What a binder needs to hold the agglutinin C-terminal domain

How can a small helical protein hold a surface that is greasy in one place and charged in another? That is the problem posed by this site on the target, an agglutinin C-terminal domain-containing protein known from metagenomes. Isoleucines and a leucine offer an oily patch, lysines add positive charge on one side, and strand and loop residues bring acidic side chains and exposed backbone. A binder has to match each zone with suitable chemistry. Everything here, structures and outcomes alike, is computed; nothing has been measured, and whether any of these designs really binds is unknown.

Target sequence: MGLIELSAMLQPLGLERAYLWDYNYWFISLIDWGKVLKDVCFGMPKYTVDKFDCENFAMLVSARVSERYHINTCGIAIGQSPMGEHGYNLLVTETNLIYFEPQTGEFISVDDGSYKAHTVLFG

Starting binder sequence: MKDYEKEIEKYKKSKDEEVRKRASQLERVYNFVKKKGLTKNEALPFEAIIAQAEVWMEDAPPEAKKEFSELKDLAMEIKKDFEEEKKRQ

Predicted starting complex, target first:
Amino acid sequence: MGLIELSAMLQPLGLERAYLWDYNYWFISLIDWGKVLKDVCFGMPKYTVDKFDCENFAMLVSARVSERYHINTCGIAIGQSPMGEHGYNLLVTETNLIYFEPQTGEFISVDDGSYKAHTVLFG
Amino acid sequence: MKDYEKEIEKYKKSKDEEVRKRASQLERVYNFVKKKGLTKNEALPFEAIIAQAEVWMEDAPPEAKKEFSELKDLAMEIKKDFEEEKKRQ
């Protein structure tokens, strides 16, 4: 998927900011995201206020996916959540976007309403 | 359509932590869709739960594997019921 195609998929989210660092984006199926993220989230550091928090979880997940699988479509998302301002992930499949909450290991619909990103980073 | 709340509640009391998480996720999606109706991507909330249950089921111990399989089937059933309800509207 190219940069233009990903930008078009992101348009309905109404983002304030989108940082797309690559020209080509490699997506996988939803089932494969489940497998990848189960692997990547194993052995994560303990949550520590102001040292390893929600943004750090999201950054580490994105980096591990890139390092281990060479997939650049596990983005970092920042925005609204049930816990207030929060960092999580935004995943790309061929046809869909889905949030991932690394602290609970849950996929969350972008239409959920309780999660709503204002900023995303891919690449 | 059928009320699934008690069926989901069974799995929220599982001994397996990941079974409990998938059950709580299914409850949240069920209540959301029941209140608002199916979203623009009608299948996606349930497809997400089905995918995660299938992934966790693969190497789960036998009791938990059974529970993940049952949750997967339950999510498919609930999805089907909402899809049929939408067609009648």
């Amino acid at each position: 998927m190219g940069l233009i195609e990903l930008s078009a998929m992101l348009q309905p989210l109404g983002l304030e900011r989108a940082y797309l660092w690559d020209y080509n984006y490699w997506f996988i199926s939803l089932i494969d995201w489940g497998k990848v993220l189960k692997d990547v989230c194993f052995g994560m550091p303990k949550y520590t206020v102001d040292k390893f928090d929600c943004e750090n979880f999201a950054m580490l997940v994105s980096a591990r996916v890139s390092e281990r699988y060479h997939i650049n479509t596990c983005g970092i998302a920042i925005g609204q959540s049930p816990m207030g301002e929060h960092g999580y992930n935004l995943l790309v499949t061929e046809t869909n976007l889905i949030y991932f909450e690394p602290q609970t290991g849950e996929f969350i619909s972008v239409d959920d309403g309780s999660y709503k990103a204002h900023t995303v980073l891919f690449g | 359509m059928k009320d699934y709340e008690k069926e989901i509640e069974k799995y929220k009391k599982s001994k397996d932590e990941e079974v409990r998480k998938r059950a709580s996720q299914l409850e949240r999606v069920y209540n959301f869709v029941k209140k608002k109706g199916l979203t623009k991507n009608e299948a996606l909330p349930f497809e997400a739960i089905i995918a995660q249950a299938e992934v966790w089921m693969e190497d789960a111990p036998p009791e938990a594997k059974k529970e993940f399989s049952e949750l997967k089937d339950l999510a498919m059933e609930i999805k089907k019921d909402f899809e049929e309800e939408k067609k009648r509207q």

The starting binder is an 89-residue minibinder that uses two helices. On helix 2, Q25 and R28 meet the target's E106, R28 through a salt bridge, and Q25's side chain also hydrogen-bonds to the backbone of F107. On helix 3, L44 covers N96 and I98, A48 rests on F107, and A51, E54 and V55 line the patch around L30 and I31. Q52 hydrogen-bonds to the backbone of G105, while W56 and D59 both engage K38, D59 through a salt bridge. Each round below tests mutations on the working design, meaning the best one so far.

1. Does K21E/R28Y/A48S sacrifice binding strength?
Result: Yes, a large loss of strength is predicted, and the working design stays as it was. K21 and R28 sit on helix 2, K21 only brushing T104 and E106 while R28 forms the salt bridge with E106; A48 on helix 3 lies against F107. The model gives no reliable placement for the variant, so its new contacts cannot be read. A likely contributor is that tyrosine has no positive charge to pair with E106, but the three mutations are not separated.

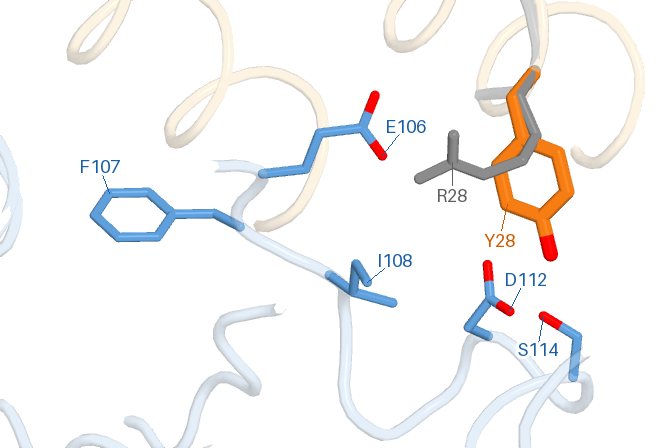
R28Y laid onto the earlier design's pose, with the old side chain in gray, the new one in orange and target residues E106, F107, I108, D112 and S114 in blue. Dashes in these pictures mark polar contacts in a single prediction; some don't hold up in repeat predictions, and the text doesn't count them.

2. Could R22H/Q25L/P45K give the binder a tighter hold on the target?
Result: No, a much looser hold is predicted, and the mutations are not kept. R22 on helix 2 lies lightly against T104, G105 and E106. Its neighbor Q25 touches E106 and hydrogen-bonds to the backbone of F107, and P45 on helix 3 just reaches S109. The variant has no trustworthy pose. Histidine is shorter than arginine and usually uncharged, which may cost contact near E106, though any of the three mutations could be at fault.

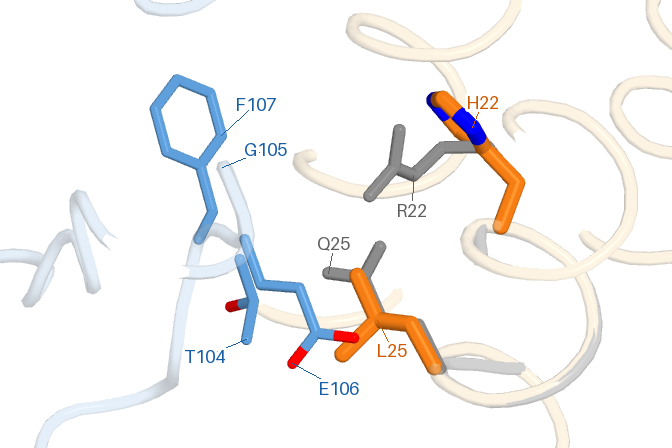
Q25L and R22H laid onto the earlier design's pose, near target residues T104, G105, E106 and F107.

3. If the binder carried K21N/Q52I, would its binding to the target get stronger?
Result: No, it is expected to weaken instead, by a plain margin, so the working design stands. K21 makes only slight contact with T104 and E106. Q52, on helix 3, hydrogen-bonds to the backbone of G105 and rests on F107. Isoleucine's side chain cannot hydrogen-bond, which may be part of the cost. The variant's pose is too uncertain to check this, and K21N may share the blame.

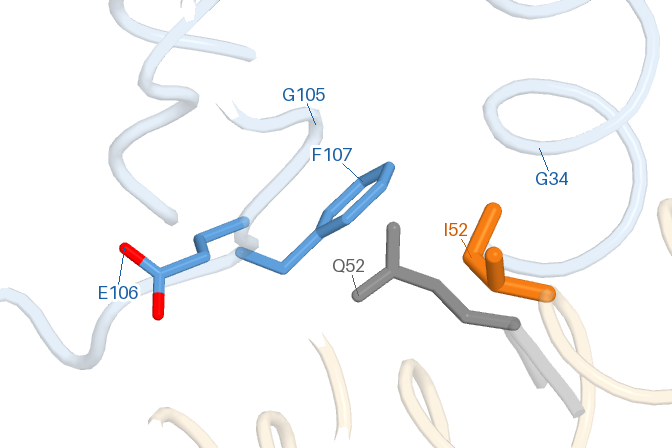
Q52I near target residues G34, G105, E106 and F107.

4. Explain what F32R/E54I/D81A does to the binding of the binder.
Result: It enhances predicted binding by a large margin, and all three mutations enter the working design. F32 on helix 2 has only marginal contact with D111 and D112. As arginine, it forms a salt bridge with D112 and hydrogen-bonds to the backbone of both aspartates. On helix 3, I54 keeps E54's contact with I31, while residue 81 on helix 4 has no steady contact before or after. Placing a positive charge beside two acids probably helps, but the credit belongs to the set.

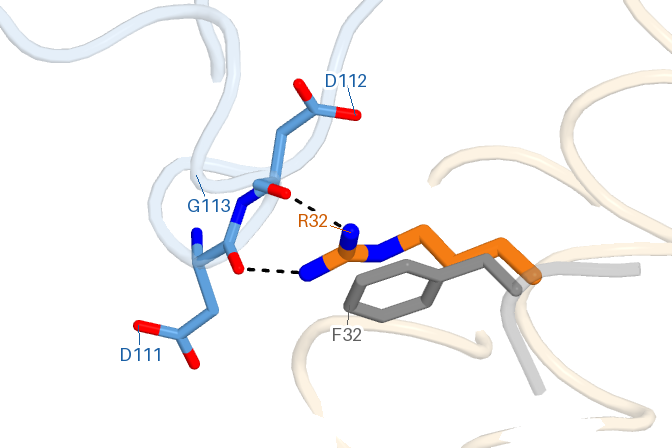
F32R near target residues D111, D112 and G113.

5. Does R28K/W56F sacrifice binding strength?
Result: No, strength is predicted to improve, and both mutations are carried forward. On helix 2, K28 keeps the salt bridge with E106. On helix 3, F56 still lies against K38, as the tryptophan did. The one listed difference is elsewhere: the binder's E42 no longer sits close to the target's D111, a residue of like charge. Less repulsion there could contribute, but the contacts do not say which mutation matters.

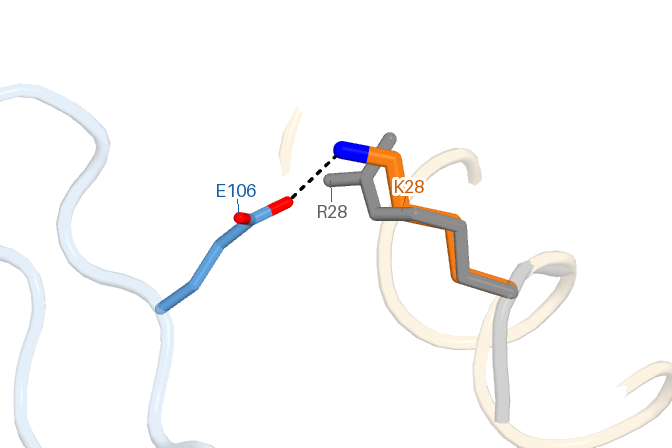
R28K near target residue E106.

6. Could L44R/I54F/F56L give the binder a tighter hold on the target?
Result: No, a far looser hold is predicted, so the working design is unchanged. All three positions are on helix 3: L44 covers N96, I54 meets I31 and F56 lies on K38. The new contacts cannot be read, because the variant's pose is unreliable. Arginine in place of leucine trades an oily side chain for a charged one, a plausible problem, but the other two mutations may also do harm.

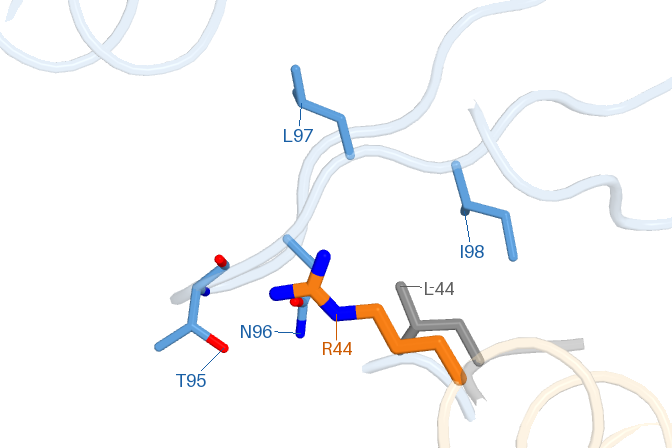
L44R laid onto the earlier design's pose, near target residues T95, N96, L97 and I98.

7. If the binder carried K36R/L44F/E47R, would its binding to the target get stronger?
Result: No, it is expected to weaken greatly, and none of the mutations is adopted. K36, on helix 2, lightly touches D111 and D112. On helix 3, L44 covers N96 and E47 grazes L30. No dependable pose emerges for the variant. Phenylalanine is bulkier than leucine and may fit poorly beside N96, but E47R also reverses a charge, and the round cannot tell them apart.

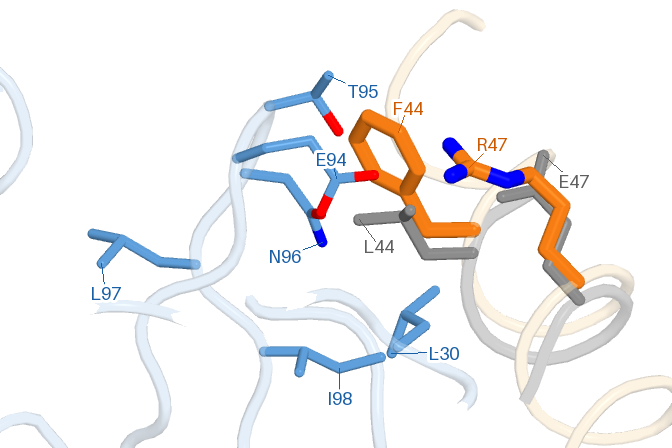
L44F and E47R near target residues L30, E94, T95, N96, L97 and I98.

8. Explain what R22Y/F56W does to the binding of the binder.
Result: It severely impairs predicted binding, and the working design stays in place. On helix 2, R22 hydrogen-bonds through its side chain to the backbone of T104; Y22 has no steady contact with the target. Q25 also loses its hydrogen bond to the backbone of F107. On helix 3, W56 still covers K38, as F56 did. Tyrosine lacks arginine's charge and cannot replace all its hydrogen bonding, a likely factor, though F56W is not tested separately here.

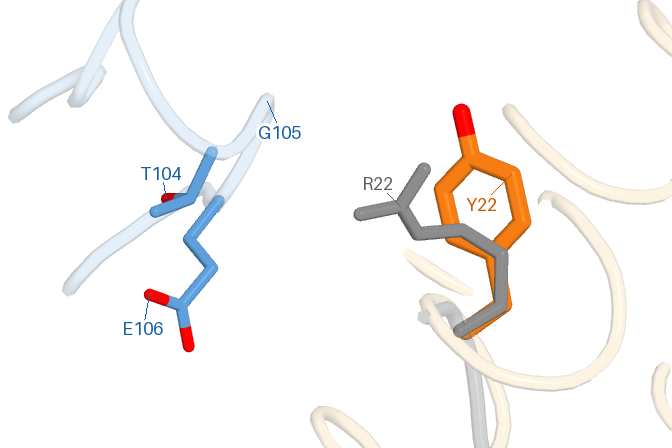
R22Y near target residues T104, G105 and E106.

9. Does L44Q/D59Q sacrifice binding strength?
Result: Yes, much of it by prediction, and neither mutation is kept. Both residues are on helix 3: L44 rests on N96, and D59 holds K38 in a salt bridge. The variant's pose is not clear enough to show what replaces them. Glutamine has no charge, so it cannot maintain a salt bridge with K38. That may explain part of the loss, with L44Q possibly adding to it.

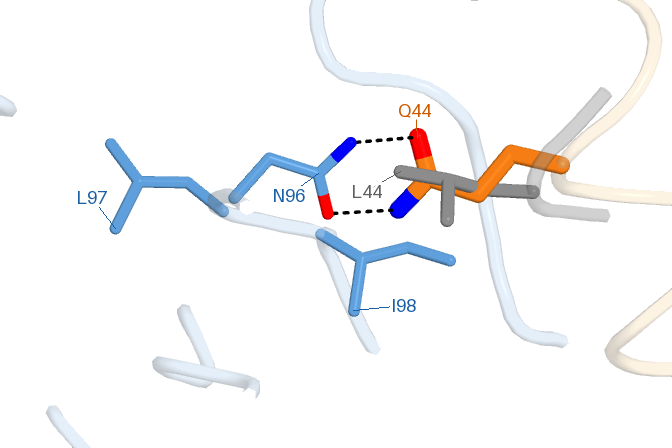
L44Q near target residues N96, L97 and I98.

10. Could E42L/A48E/F56Y give the binder a tighter hold on the target?
Result: No, the hold is predicted to be far looser, and the working design remains. These are helix 3 positions. E42 hydrogen-bonds to S109, A48 nestles against L30 and F107, and F56 covers K38. The model cannot place the variant with confidence. Glutamate is larger than alanine and charged, so it probably suits the oily surroundings of L30 and F107 badly, but the three effects are not isolated.

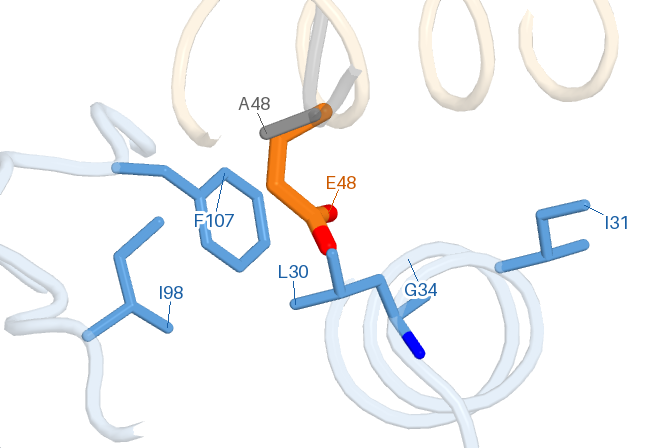
A48E near target residues L30, I31, G34, I98 and F107.

11. If the binder carried P45L/Q52L/V55I, would its binding to the target get stronger?
Result: No, it is expected to become much weaker, so the mutations are dropped. On helix 3, L45 reaches I108 as well as S109, and I55 keeps V55's contacts with G34, K35 and K38. L52 still touches F107 but loses the hydrogen bond to the backbone of G105, since leucine's side chain has no polar group. Hydrogen bonds from R22, Q25 and N41 vanish too. R32 gains a salt bridge with D111 and L44 gains contact with L30, yet E42 again sits near D111's like charge. Losing so much polar contact may outweigh the gains.

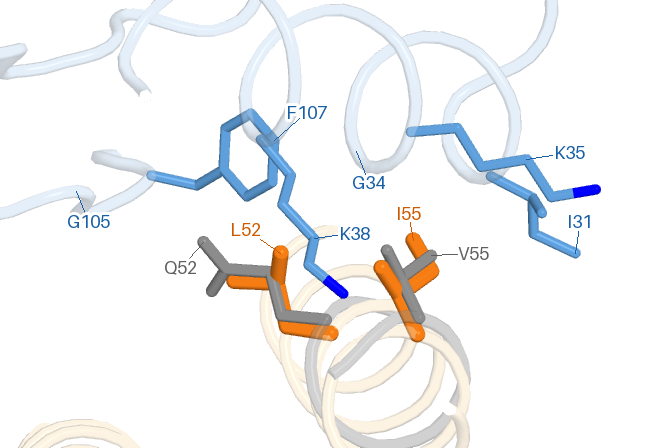
V55I and Q52L near target residues I31, G34, K35, K38, G105 and F107.

12. Explain what K21L does to the binding of the binder.
Result: It enhances predicted binding, and L21 joins the working design. This helix 2 residue lies at the edge of the interface, where both lysine and leucine only graze T104. The mutation stands alone, so the gain is its own, but the contacts do not explain it.

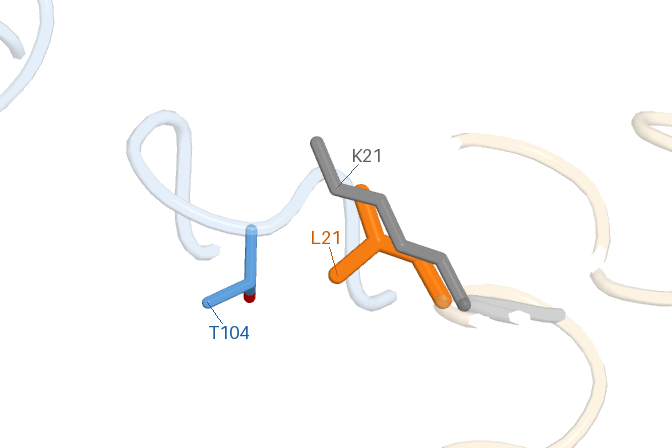
K21L near target residue T104.

13. Does R22Y/Q25N sacrifice binding strength?
Result: Yes, the predicted loss is large, and the working design does not change. In helix 2, R22 hydrogen-bonds to the backbone of T104 and G105, while Q25 touches E106 and hydrogen-bonds to the backbone of F107. The variant lacks a dependable pose. Tyrosine's uncharged ring is a poor stand-in for arginine's long, charged side chain, a probable factor, but this pair does not separate the two positions.

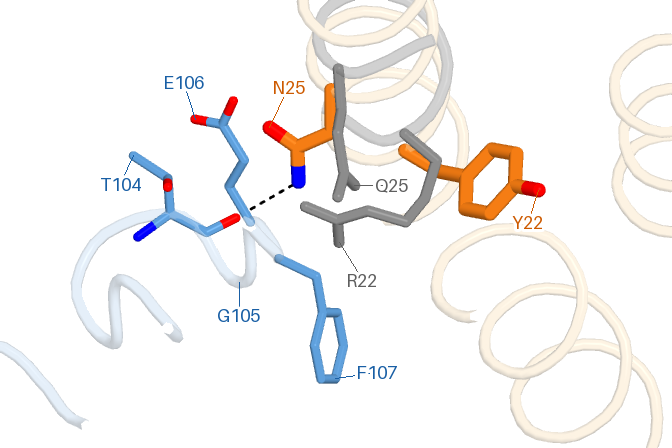
Q25N and R22Y near target residues T104, G105, E106 and F107.

14. Could P45A/Q52R/F56I give the binder a tighter hold on the target?
Result: No, a much looser hold is predicted, and the mutations are set aside. Along helix 3, A45 only skims I98 and S109, R52 keeps the hydrogen bond to the backbone of G105 but loses F107, and I56 has no steady contact where F56 covered K38. Hydrogen bonds from N41 and E42 to S109 disappear, as does the one from V55's backbone to K38; A51 gains L30. Isoleucine lacks the aromatic ring that can sit favorably beside a lysine, one possible reason among several.

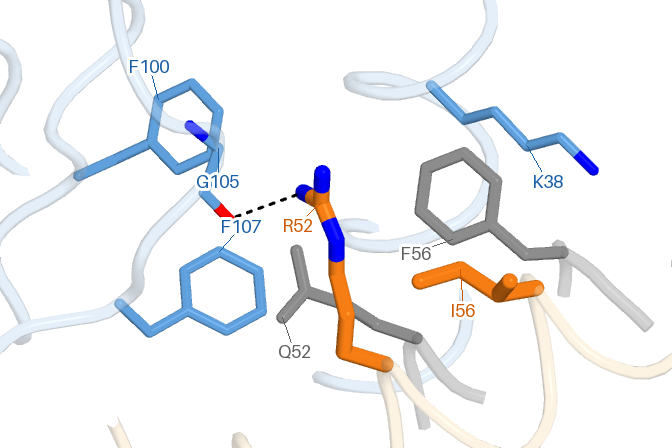
Q52R and F56I near target residues K38, F100, G105 and F107.

15. If the binder carried Q25N, would its binding to the target get stronger?
Result: No, binding is expected to stay about the same, so the working design keeps Q25. The shorter asparagine on helix 2 still touches E106 but gives up the hydrogen bond to the backbone of F107. I54's contact with I31 also drops out. The unchanged outcome suggests that this hydrogen bond is not essential by itself.

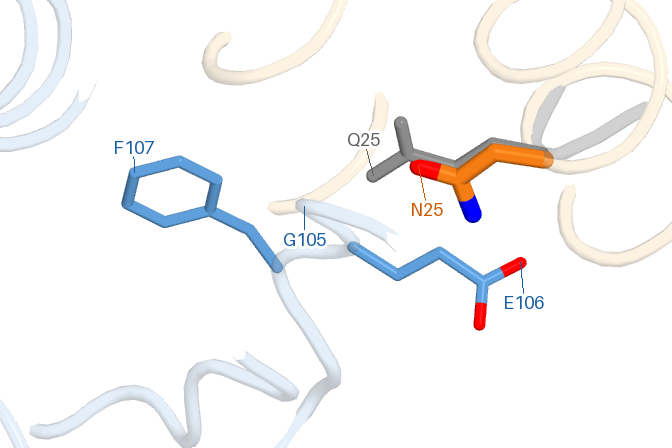
Q25N near target residues G105, E106 and F107.

16. Explain what Q25N/K36R does to the binding of the binder.
Result: It leaves predicted binding about unchanged, and the working design is retained. N25 again keeps E106 and loses the hydrogen bond to F107's backbone. Farther along helix 2, K36 only skims D111 and D112, whereas R36 hydrogen-bonds to the backbone of both. Lysine and arginine are both positive, so the charge near these acids is the same, which may be why the added contact brings no clear gain.

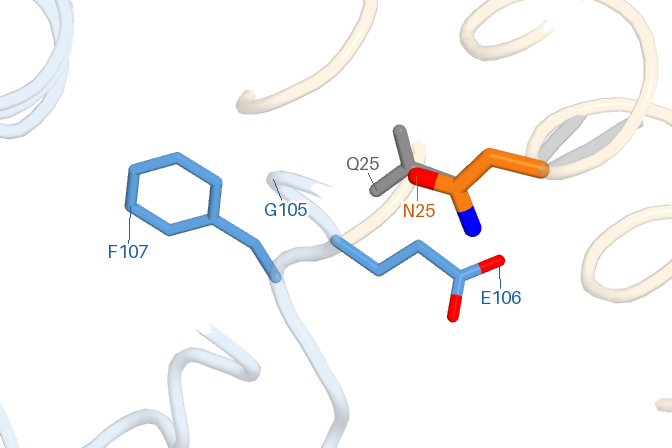
Q25N near target residues G105, E106 and F107.

17. Does R22Y sacrifice binding strength?
Result: Yes, a great deal by prediction, and R22 stays. Here the mutation is alone, so the loss is its own. Y22 makes no steady contact, and the hydrogen bonds to the backbone of T104 and G105 are gone. Q25 picks up one to the backbone of G105, while I54 loses I31. The likely reason is that tyrosine cannot supply arginine's charge and multiple hydrogen bonds on this polar edge.

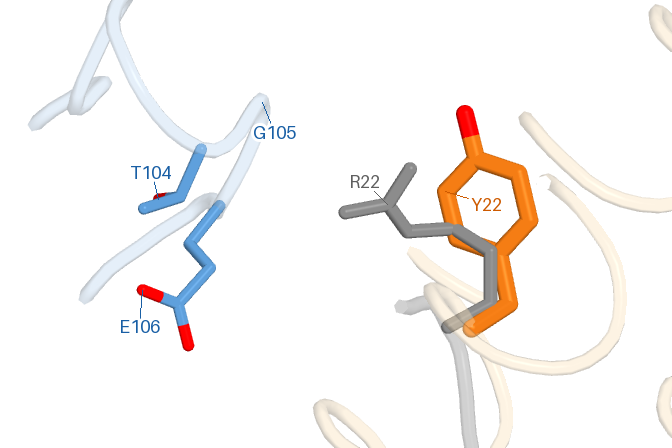
R22Y near target residues T104, G105 and E106.

18. Could Q52M give the binder a tighter hold on the target?
Result: No, the predicted hold stays similar, and the working design keeps Q52. On helix 3, methionine loses the hydrogen bond to the backbone of G105 but still covers F107 and adds G34. P45 gains I98 and V55 gains I31, while R22 loses its hydrogen bond to the backbone of T104. Oily contact from the long methionine may roughly repay the lost polar contact.

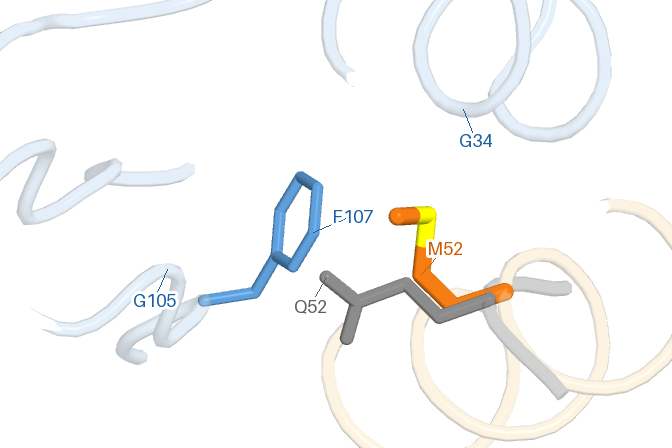
Q52M near target residues G34, G105 and F107.

19. If the binder carried R22Y/V55I, would its binding to the target get stronger?
Result: No, it is expected to weaken severely, and the working design stands. R22 hydrogen-bonds to the backbone of T104 and G105 from helix 2; V55, on helix 3, covers G34, K35 and K38, with a hydrogen bond from its own backbone to K38. The variant's pose is unreliable. R22Y alone is already predicted to cost this much, probably through the lost charge and hydrogen bonding, so V55I cannot be judged from this pair.

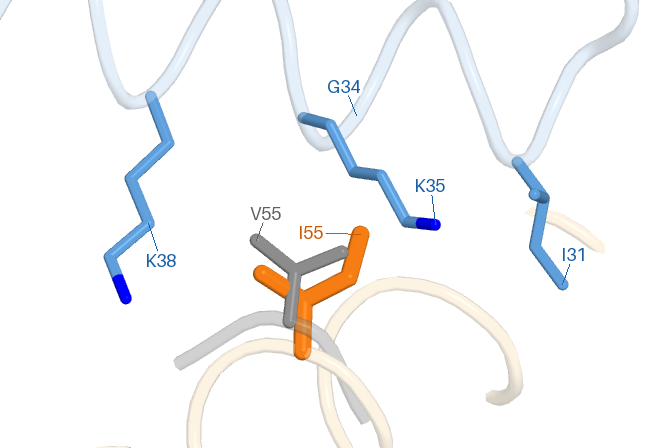
V55I near target residues I31, G34, K35 and K38.

The best design overall is therefore the one reached with K21L. It carries K21L, R28K, F32R, E54I, W56F and D81A, and it is predicted to bind far better than the start.

Final binder sequence: MKDYEKEIEKYKKSKDEEVRLRASQLEKVYNRVKKKGLTKNEALPFEAIIAQAIVFMEDAPPEAKKEFSELKDLAMEIKKAFEEEKKRQ

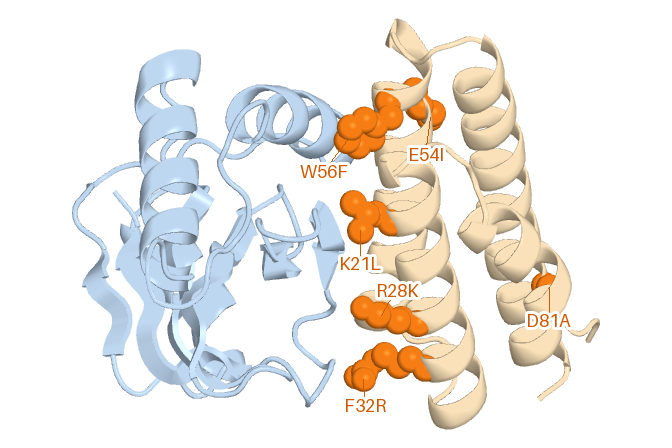
The whole final complex, with the target in pale blue, the binder in pale orange and the side chains that differ from the start as orange spheres.

What does this target want from a binder? On helix 2, the predictions most clearly favor arginine at 22, because tyrosine alone there is very costly. They favor a positive residue at 28 to pair with E106, and arginine at 32 to meet D112, though R32 arrived with two other mutations. Leucine at 21 helps for reasons the contacts do not show, and position 25 tolerates asparagine.

On helix 3, the favored pattern is a small alanine at 48 against L30 and F107, oily residues at 54 and 55 near I31 and G34, an aromatic at 56 over K38, and an acid at 59 to pair with K38. Leucine at 44 looks worth keeping, since arginine, phenylalanine and glutamine all appear in much weaker variants, but always alongside other mutations. Position 52 accepts glutamine or methionine; isoleucine, leucine and arginine appear only in weaker combinations.

The predictions advise against giving up R22, and, with less certainty, against removing the charges that face E106 and K38 or putting a charged side chain at 48.